The target was the Ycf35 protein from Cyanophyceae.

Target sequence: MSHFTTVRLELKNRAVLKATLEQLGFTVALDAAVRGYKGETTRADLVVRRPGGYDIGFRRVGDHLEMVADFWGVGSSAERLLAPIRQRYARNVLIETAAAQGFTVESEQVGEAGEVRVVIARWA

Starting antibody Fv, numbered sequentially along its heavy (H:) and light (L:) chains: VH: EVQLLESGGGLVQPGGSLRLSCAASGITFEDYDWLYWVRQAPGKGLEWIGSIVSDGGSKTYYADSAKGRFTISRDNSKNTLYLQMNSLRAEDTAVYYCARLLIEGYEEYWLWGQGTLVTVSS VL: DIQMTQSPSSLSASVGDRVTITCQASESVDFDELAWYQQKPGKAPKLLIYRDSNLASGVPSRFSGSGSGTDFTLTISSLQPEDFATYYCQQYNGFTFARLTFGGGTKVEIK

The two are predicted to dock like this:
């Protein structure tokens, strides 16, 4: 049995997730091995590469994505990692939808409860 | 045995150029590996200079003190990391180290070379 | 970039003393990826602690690390003569950027 653990995600859009990860400053490889304990690997659609290993993978399972990693080797919990990813992902979906309708983002705020508020403006 | 060995240091005049090498043995530089240059001026602390990610190409990152003057590159066929230093100044006088994070199981090793001295002086 | 403020810059202590060195990050260190190094004159840095609190192989148990987020501490529980050295913290965040940041160092002198 591998040291990899999987976490089911509600996120569905891989392209938005890739953009999200890159905006957060990650180095992202496509269709690559996720490095784990003592040379163990598994495959993922998106792989956040980390210095020295213990990568973080994201892959499709049916109609959803899952995150896969050896979180002990990573040194963080799935919840700590996913919080900024979910927040940025939600922002990116809102912006993509607004842009399709001719709006741009003028400001954004994160409320005390973690809600994201985006102020948009219409193109002339 | 896994080792990093820097070379190419020496005496150079201000405004001059110098190329440092870091040769690895006992390991092979792999795709998506991160390599680092760190320097230490005499009597001073450690200063990160820049990094390179080995991801099928080169992605480099530089400290502000190095931007525009220093270039990091690598040659996988020679298992060697490079630092090209141009427009050298007296404050660039330092021992230059290369470094790599190595992981075995859940243990981490920051592998450091022994350093190469660069002296920028008239 | 994350800045690391290390204190004190130097200290003098006697053999047997408990020594505490701190680093404060300007923002939270992702994945608690913070290391502590010992450096003796003319030598490359030697890893003591990785990921905040893990003792590197071959390092005496009198060394320990603790902290999280922005505040990190290296402790030497009973200072020995061979512990005369300069100590550095290092964040090595592989989460967002491949950038390293070192503390300014703490020189420990034995009385």
């Amino acid at each position: 049995m591998s040291h990899f653990t999987t976490v089911r995600l509600e996120l569905k859009n891989r392209a938005v997730l890739k953009a999200t990860l890159e905006q957060l400053g990650f180095t992202v490889a496509l269709d690559a091995a996720v490095r784990g304990y003592k040379g163990e690997t598994t495959r993922a659609d998106l792989v956040v590469r980390r210095p020295g290993g213990y990568d973080i993978g994201f892959r499709r399972v049916g109609d959803h994505l899952e995150m896969v990693a050896d979180f002990w080797g990573v040194g963080s919990s799935a919840e700590r990692l996913l919080a900024p990813i979910r927040q940025r992902y939600a922002r990116n979906v809102l912006i993509e939808t607004a842009a399709a309708q001719g709006f741009t983002v003028e400001s954004e705020q994160v409320g005390e409860a973690g809600e994201v508020r985006v102020v948009i403006a219409r193109w002339a | 045995e896994v080792q990093l060995l820097e070379s190419g240091g020496g005496l150079v005049q201000p405004g001059g150029s110098l190329r440092l090498s870091c040769a690895a043995s006992g390991i092979t530089f792999e795709d998506y590996d991160w390599l680092y240059w760190v320097r230490q001026a005499p009597g001073k602390g450690l200063e990160w200079i820049g990094s390179i990610v080995s991801d099928g190409g080169s992605k480099t990152y530089y400290a502000d003190s190095a931007k525009g003057r220093f270039t990091i590159s690598r040659d996988n066929s020679k298992n060697t990391l490079y630092l090209q230093m141009n427009s050298l100044r007296a404050e660039d006088t330092a021992v230059y180290y290369c470094a790599r994070l190595l992981i075995e199981g859940y243990e981490e090793y920051w592998l450091w070379g022994q350093g190469t001295l660069v002296t920028v002086s008239s | 970039d994350i800045q690391m403020t290390q204190s004190p810059s130097s200290l003098s202590a006697s053999v047997g003393d408990r020594v505490t060195i701190t680093c404060q990050a300007s923002e939270s260190v992702d994945f608690d990826e913070l290391a502590w190094y010992q450096q003796k004159p003319g030598k490359a840095p030697k890893l003591l602690i990785y990921r905040d609190s893990n003792l590197a192989s071959g390092v005496p148990s009198r060394f320990s690390g603790s902290g999280s987020g922005t505040d990190f501490t290296l402790t030497i529980s009973s200072l020995q003569p061979e512990d005369f050295a300069t100590y550095y913290c290092q964040q090595y965040n592989g989460f967002t950027f491949a950038r390293l940041t070192f503390g300014g160092g703490t020189k420990v002198e034995i009385k």

All structures and outcomes here were computed, so they reflect predicted interface quality rather than measured affinity.

## Trial 1: L:Phe31Asn

L:Phe31, in CDR-L1, rested against Ser76 and the helix residue Leu81 (unprefixed residues belong to the target). Swapping it for asparagine was expected to lower affinity sharply. The variant could not be placed reliably on the target. A small polar amide may have covered Leu81 too poorly for this starting design, which remained the current lead.

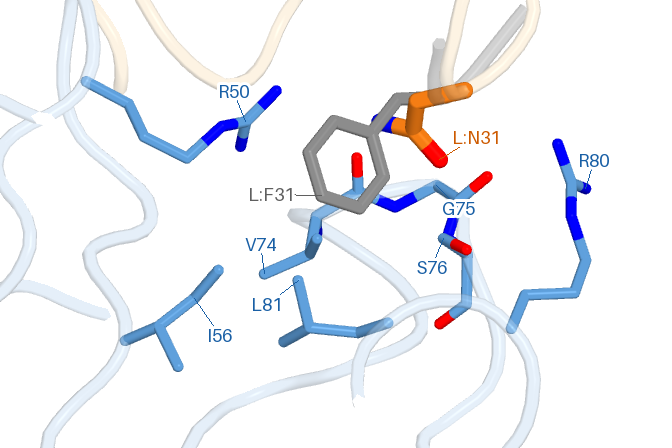
L:Phe31Asn overlaid on the starting pose near Ser76 and Leu81, with the old side chain gray, the new one orange and target residues blue. These views use one predicted model apiece and draw its polar contacts as dashes; only those that persist from model to model count as bonds in the text.

## Trial 2: H:Gly105Phe and L:Arg51Leu

The backbone of H:Gly105, in CDR-H3, hydrogen-bonded to Tyr54, while L:Arg51, in CDR-L2, bonded to the backbone of Trp72 and Gly73. As long as both swaps were included, the binder was predicted to underperform the current lead badly. No dependable binding mode emerged. Phenylalanine might have crowded the loop, and leucine's side chain cannot donate hydrogen bonds, so either could have been responsible.

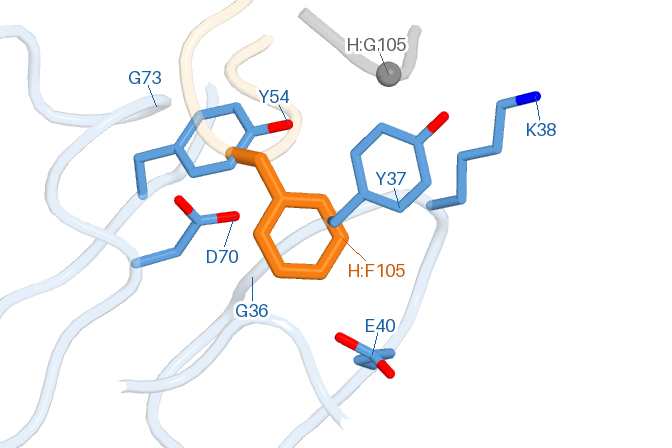
H:Gly105Phe overlaid on the earlier pose near Tyr37, Tyr54 and Asp70.

## Trial 3: H:Asp33Ser and L:Phe31Gln

H:Asp33, in CDR-H1, had no consistent target contact, whereas L:Phe31 lay on Ser76 and Leu81. Applied together, these swaps yielded a far looser binder in the prediction. Its placement was uncertain. The result resembled the first trial, although the lost heavy-chain charge could also have contributed.

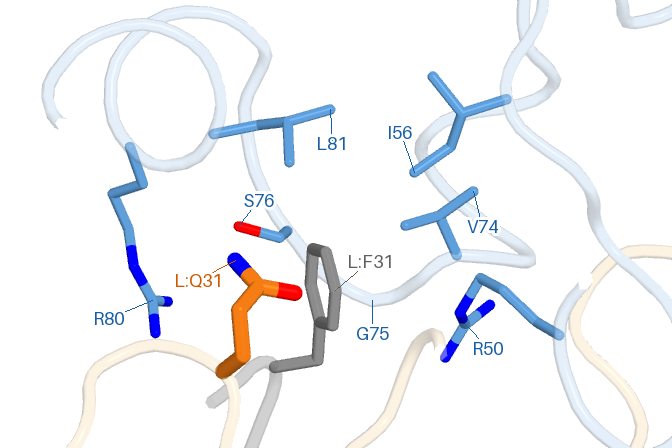
L:Phe31Gln overlaid on the earlier pose near Ser76 and Leu81.

## Trial 4: H:Asp31Val and L:Phe97Tyr

Neither H:Asp31, in CDR-H1, nor L:Phe97, in CDR-L3, touched the target steadily. Introduced together, the swaps gave a predicted affinity that was severely compromised. The complex had no trustworthy arrangement, and the original contacts did not explain why.

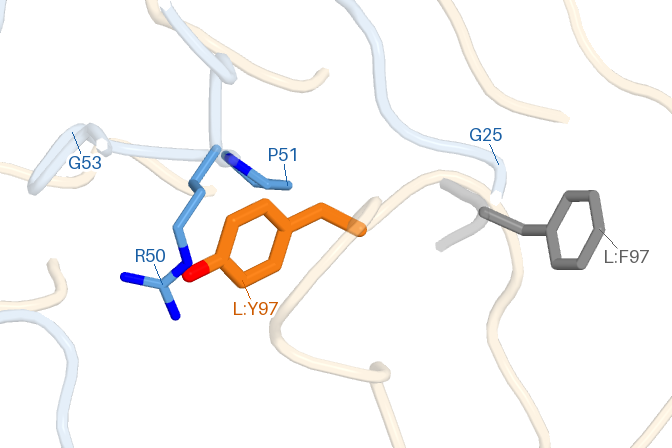
L:Phe97Tyr overlaid on the earlier pose near Arg50 and Pro51.

## Trial 5: H:Asp31Tyr and L:Gly94Ala

H:Asp31 lacked a regular partner, and L:Gly94, in CDR-L3, only grazed Arg50. With both swaps in place, the modelled binder appeared to outbind the current lead, and it took over that role.

H:Tyr31 merely brushed Arg49, and L:Ala94 made no lasting contact. The gains came elsewhere: H:Tyr32 met Arg35, H:Trp34 hydrogen-bonded to the Arg49 backbone, and H:Val53 reached Thr27. The effect was probably indirect, perhaps because alanine restricts a loop more than glycine does, but neither swap was tested alone.

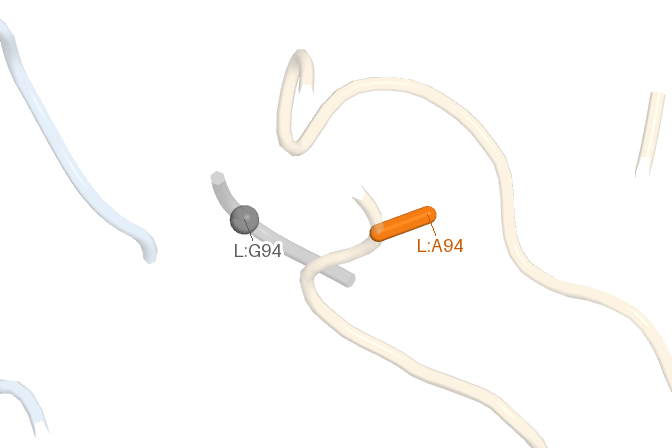
L:Gly94Ala with the old binder overlaid on the new pose, and no target residue close enough to draw.

## Trial 6: H:Ile103Leu and H:Tyr106Leu

Within CDR-H3, H:Ile103 sat against Gly52 and Tyr54. H:Tyr106 hydrogen-bonded to His3 and Asp70 and nestled among those residues, Tyr37, Tyr54, Trp72 and Gly73. The two leucines were expected to lower affinity greatly. No credible pose was found. Losing tyrosine's ring and hydroxyl seemed the likelier cause, though the change in branching at H:103 could not be excluded.

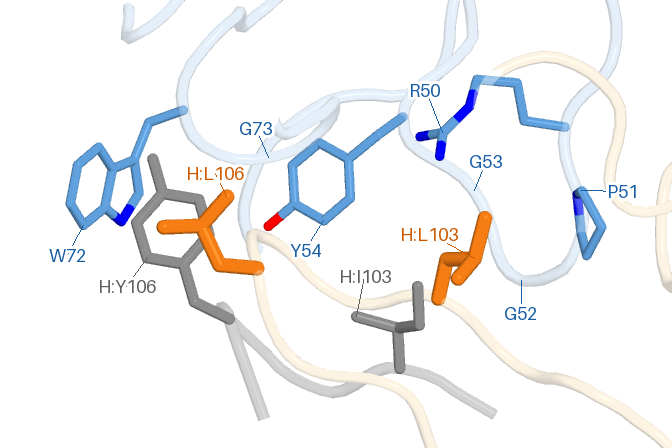
H:Ile103Leu and H:Tyr106Leu overlaid on the earlier pose near Gly52, Tyr54 and Trp72.

## Trial 7: H:Tyr32Gln and L:Phe31Leu

H:Tyr32, in CDR-H1, lay along Arg35 and Arg49, and L:Phe31 still covered Ser76 and Leu81. With this pair included, the binder was predicted to fall far behind the current lead. Its position on the target was unresolved. Leucine kept L:31 hydrophobic, but removing two aromatic rings may have cost this design too much contact surface.

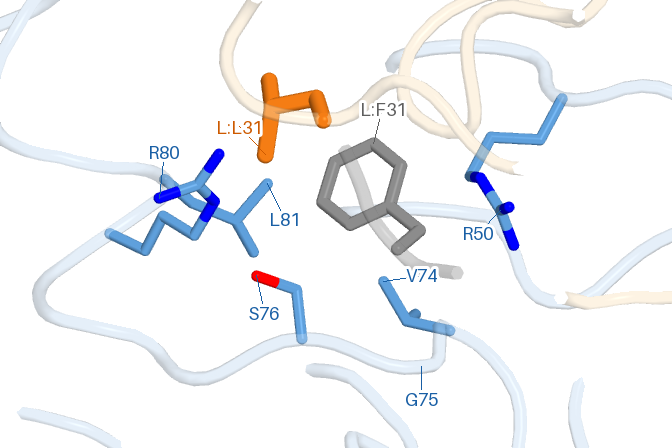
L:Phe31Leu overlaid on the earlier pose near Ser76 and Leu81.

## Trial 8: H:Leu101Met and L:Glu33Gln

H:Leu101, in CDR-H3, leaned on Pro51, and L:Glu33, in CDR-L1, formed a salt bridge with Arg50. These swaps yielded a looser predicted binder than the current lead.

Methionine kept the Pro51 contact, but neutral glutamine hardly reached Arg50. A salt bridge from H:Asp33 to Arg35 and the H:Trp34 bond to Arg49 also disappeared. The missing charge was a plausible cause, though it was not isolated.

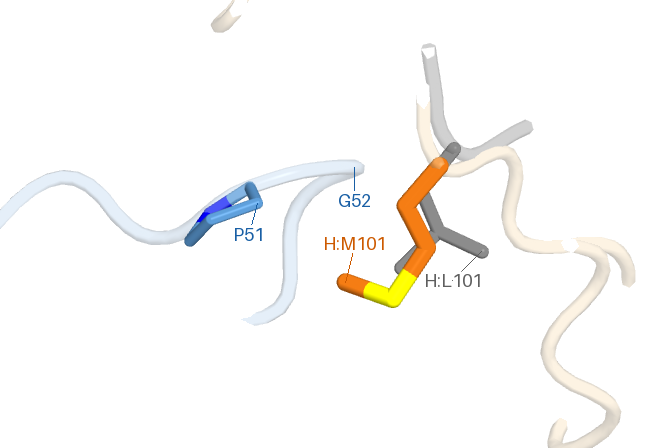
H:Leu101Met beside Pro51 and Gly52.

## Trial 9: H:Ile103Tyr

H:Ile103 touched the target loop at Gly52 and Tyr54. Introduced alone, tyrosine gave a predicted affinity that was improved, and this variant became the current lead.

The ring kept both contacts and added Gly53, while L:Arg51 gained a hydrogen bond to the Val74 backbone. Consecutive glycines leave the backbone exposed, and a flat ring probably covered it better than a branched side chain had.

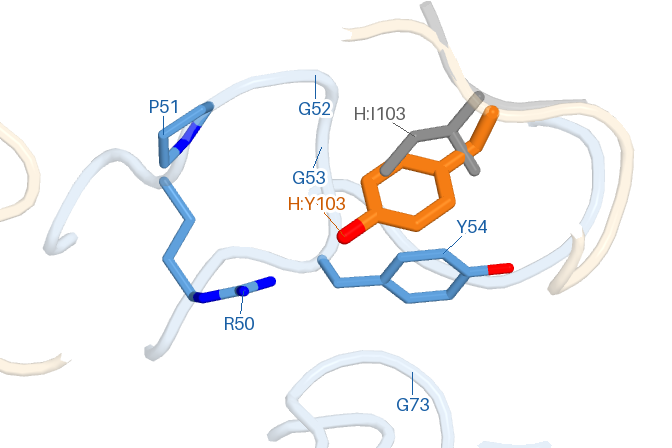
H:Ile103Tyr beside Gly52, Gly53 and Tyr54.

## Trial 10: H:Asp55Leu

In the current lead, H:Asp55 of CDR-H2 touched Ala29 and formed a salt bridge with Arg49. With leucine in its place, the modelled binder appeared to underperform by a wide margin.

Leucine lay against Thr27 and Val28 instead. The H:Asp33 salt bridge, the H:Trp34 bond to Arg49 and the H:Val53 contact with Thr27 were also lost. The new packing apparently could not replace a charge partner for Arg49.

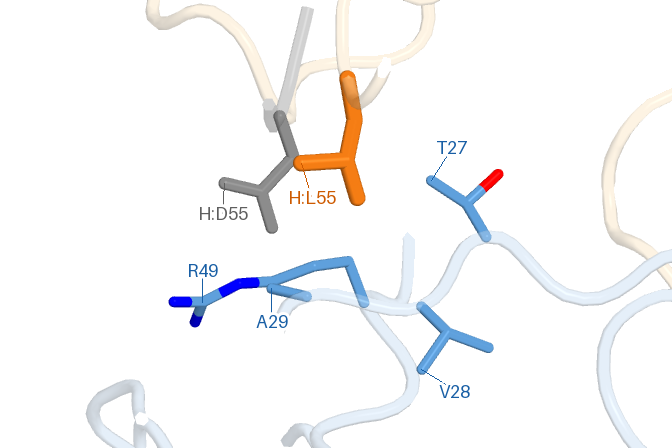
H:Asp55Leu near Thr27, Val28, Ala29 and Arg49.

## Trial 11: H:Tyr32Glu and L:Phe31Ser

H:Tyr32 contacted Arg35 and Arg49, while L:Phe31 contacted Ser76 and Leu81. This pair of swaps was expected to leave affinity roughly intact, and the current lead was kept.

Glutamate still lay against both arginines, but serine had no steady partner. The L:Glu33 salt bridge and the L:Arg51 bond to Val74 were lost. L:Phe31 was therefore dispensable in this setting, perhaps because an acid between two arginines compensated, or because H:Tyr103 now supported the interface.

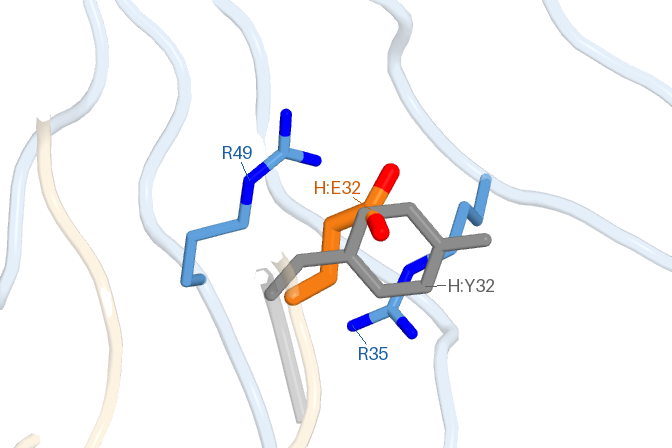
H:Tyr32Glu beside Arg35 and Arg49.

## Trial 12: H:Tyr32Arg and H:Tyr103Arg

H:Tyr32 adjoined Arg35 and Arg49, and H:Tyr103 covered Gly52 through Tyr54. As long as both arginines were included, the binder was predicted to underperform the current lead.

H:Arg32 kept its neighbors but shared their positive charge. H:Arg103 hydrogen-bonded to the Pro51 backbone, yet left Gly53 and sat near Arg50. L:Arg51 lost its bond to Gly73, and L:Phe97 lost a contact with Phe26. Repulsion at either or both new arginines probably outweighed the added bond.

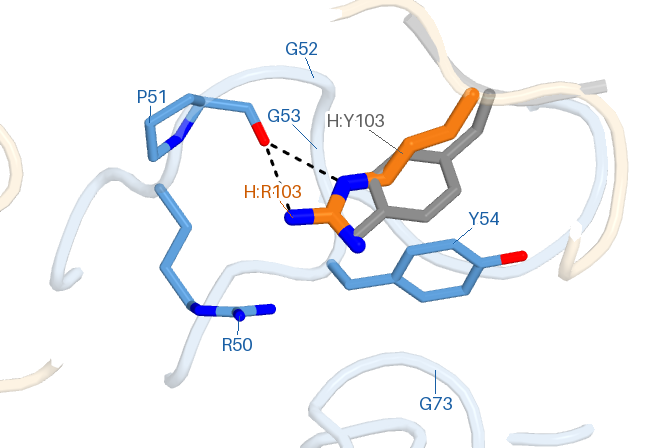
H:Tyr103Arg near Arg50, Pro51, Gly52 and Tyr54.

## Trial 13: L:Val29Ile and L:Arg51Lys

L:Val29, in CDR-L1, had no regular target contact. L:Arg51 bonded to the backbone of Trp72, Gly73 and Val74, despite lying near the like-charged Arg50. The swaps yielded a binder predicted to be about equivalent to the current lead, and were not carried forward.

Isoleucine likewise found no partner. Lysine stayed near Arg50 and retained only the Gly73 bond, suggesting that one such bond could suffice.

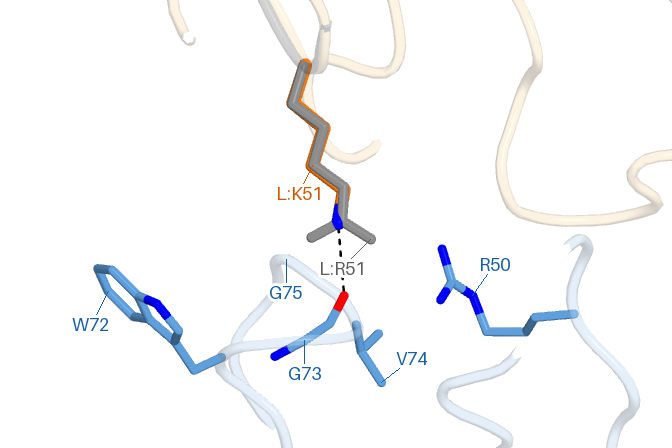
L:Arg51Lys near Arg50, Trp72, Gly73 and Val74.

## Trial 14: H:Tyr106Leu and L:Asp32Gln

H:Tyr106 still occupied its aromatic niche and bonded to His3 and Asp70. L:Asp32, in CDR-L1, had paired with Arg80 in the starting design but now lacked a steady contact. Together, the swaps gave a computed affinity that was heavily compromised. The binder could not be positioned with confidence. A second large loss involving H:Tyr106Leu pointed toward the tyrosine, although a companion swap was present both times.

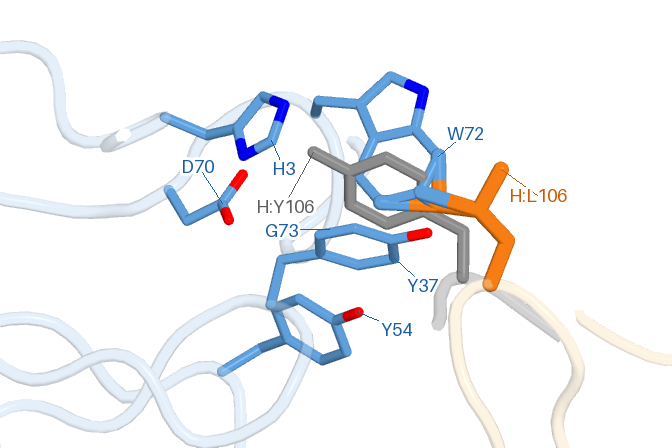
H:Tyr106Leu near His3, Tyr37, Tyr54, Asp70 and Trp72.

## Trial 15: H:Asp55Glu

H:Asp55 touched Ala29 and paired with Arg49. With glutamate in place, the modelled binder appeared to match the current lead, which was retained.

The longer acid preserved both interactions. L:Asp32 regained its Arg80 salt bridge, while H:Trp34 lost contacts with Arg49 and Arg50, and H:Val53 left Thr27. Set beside the leucine variant, this suggested that charge mattered more than length.

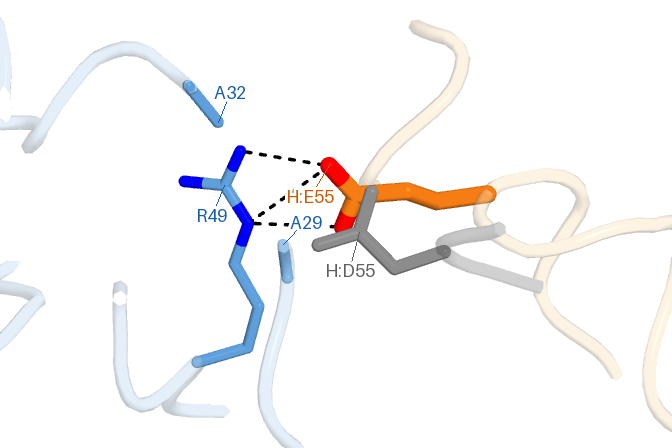
H:Asp55Glu beside Ala29 and Arg49.

## Trial 16: H:Tyr31Asp and L:Phe97Ala

By now H:Tyr31 had no consistent contact, whereas L:Phe97 pressed against Phe26, Arg50 and Pro51. Restoring the original aspartate and trimming the ring to alanine was expected to raise affinity, and both swaps were adopted.

H:Asp31 made no steady contact, and L:Ala97 touched only Pro51. However, the L:Ala94 backbone now hydrogen-bonded to Arg50, and L:Phe95 gained Arg50 while leaving Pro84. L:Phe31 shifted from Ser76 to Pro84. Less bulk may have let CDR-L3 settle around Arg50, though the restored negative charge could also have helped.

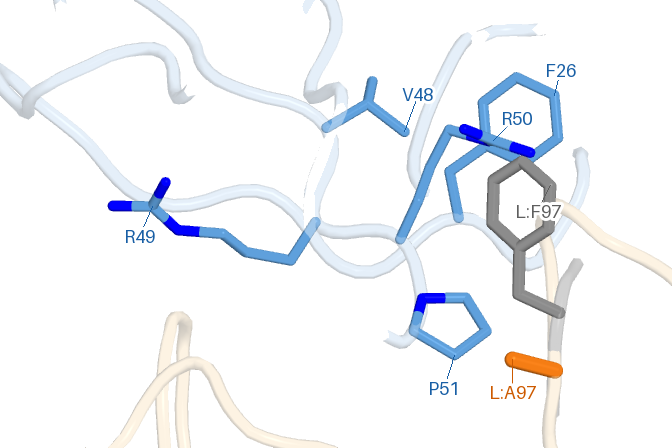
L:Phe97Ala near Phe26, Arg50 and Pro51.

## What the target wanted from a binder

The best design carried H:Ile103Tyr, L:Gly94Ala and L:Phe97Ala. It had a confidently modelled interface and was predicted to bind far better than the starting antibody.

Final sequence: VH: EVQLLESGGGLVQPGGSLRLSCAASGITFEDYDWLYWVRQAPGKGLEWIGSIVSDGGSKTYYADSAKGRFTISRDNSKNTLYLQMNSLRAEDTAVYYCARLLYEGYEEYWLWGQGTLVTVSS VL: DIQMTQSPSSLSASVGDRVTITCQASESVDFDELAWYQQKPGKAPKLLIYRDSNLASGVPSRFSGSGSGTDFTLTISSLQPEDFATYYCQQYNAFTAARLTFGGGTKVEIK

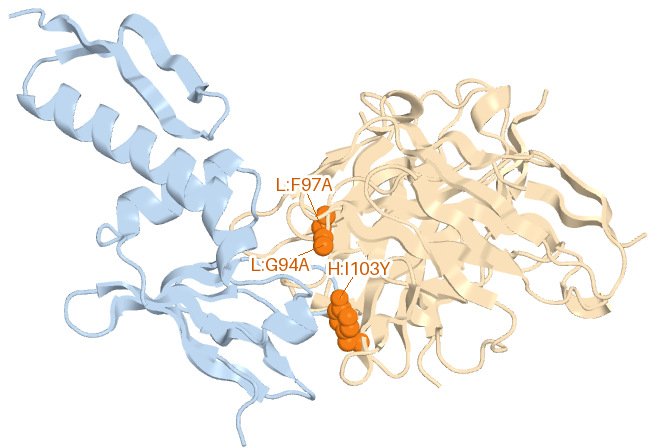
The final complex, with the target pale blue, the binder pale orange and side chains differing from the start as orange spheres.

The predictions favored aromatic rings in CDR-H3: H:Tyr103 over the Gly52 to Tyr54 loop, and H:Tyr106 reaching His3 and Asp70. Between them, H:Gly105 supplied a backbone bond to Tyr54.

They also favored acids facing the target's arginines: aspartate or glutamate at H:55 for Arg49 and, on less direct evidence, H:Asp33 for Arg35 and L:Glu33 for Arg50. H:32 accepted tyrosine or, in one paired swap, glutamate. Arginine or lysine at L:51 served the Gly73 backbone.

In CDR-L3, the preferred design had alanines at L:94 and L:97, with L:Phe95 against Phe26, Arg50, Ile56, Val74 and Leu81. Phenylalanine was the safer choice at L:31, although serine was tolerated once.

The changes to avoid, according to these predictions, were removing the acid at H:55 and, judging from paired swaps, replacing H:Tyr106 with leucine, neutralizing L:Glu33 or adding positive charges at H:32 and H:103.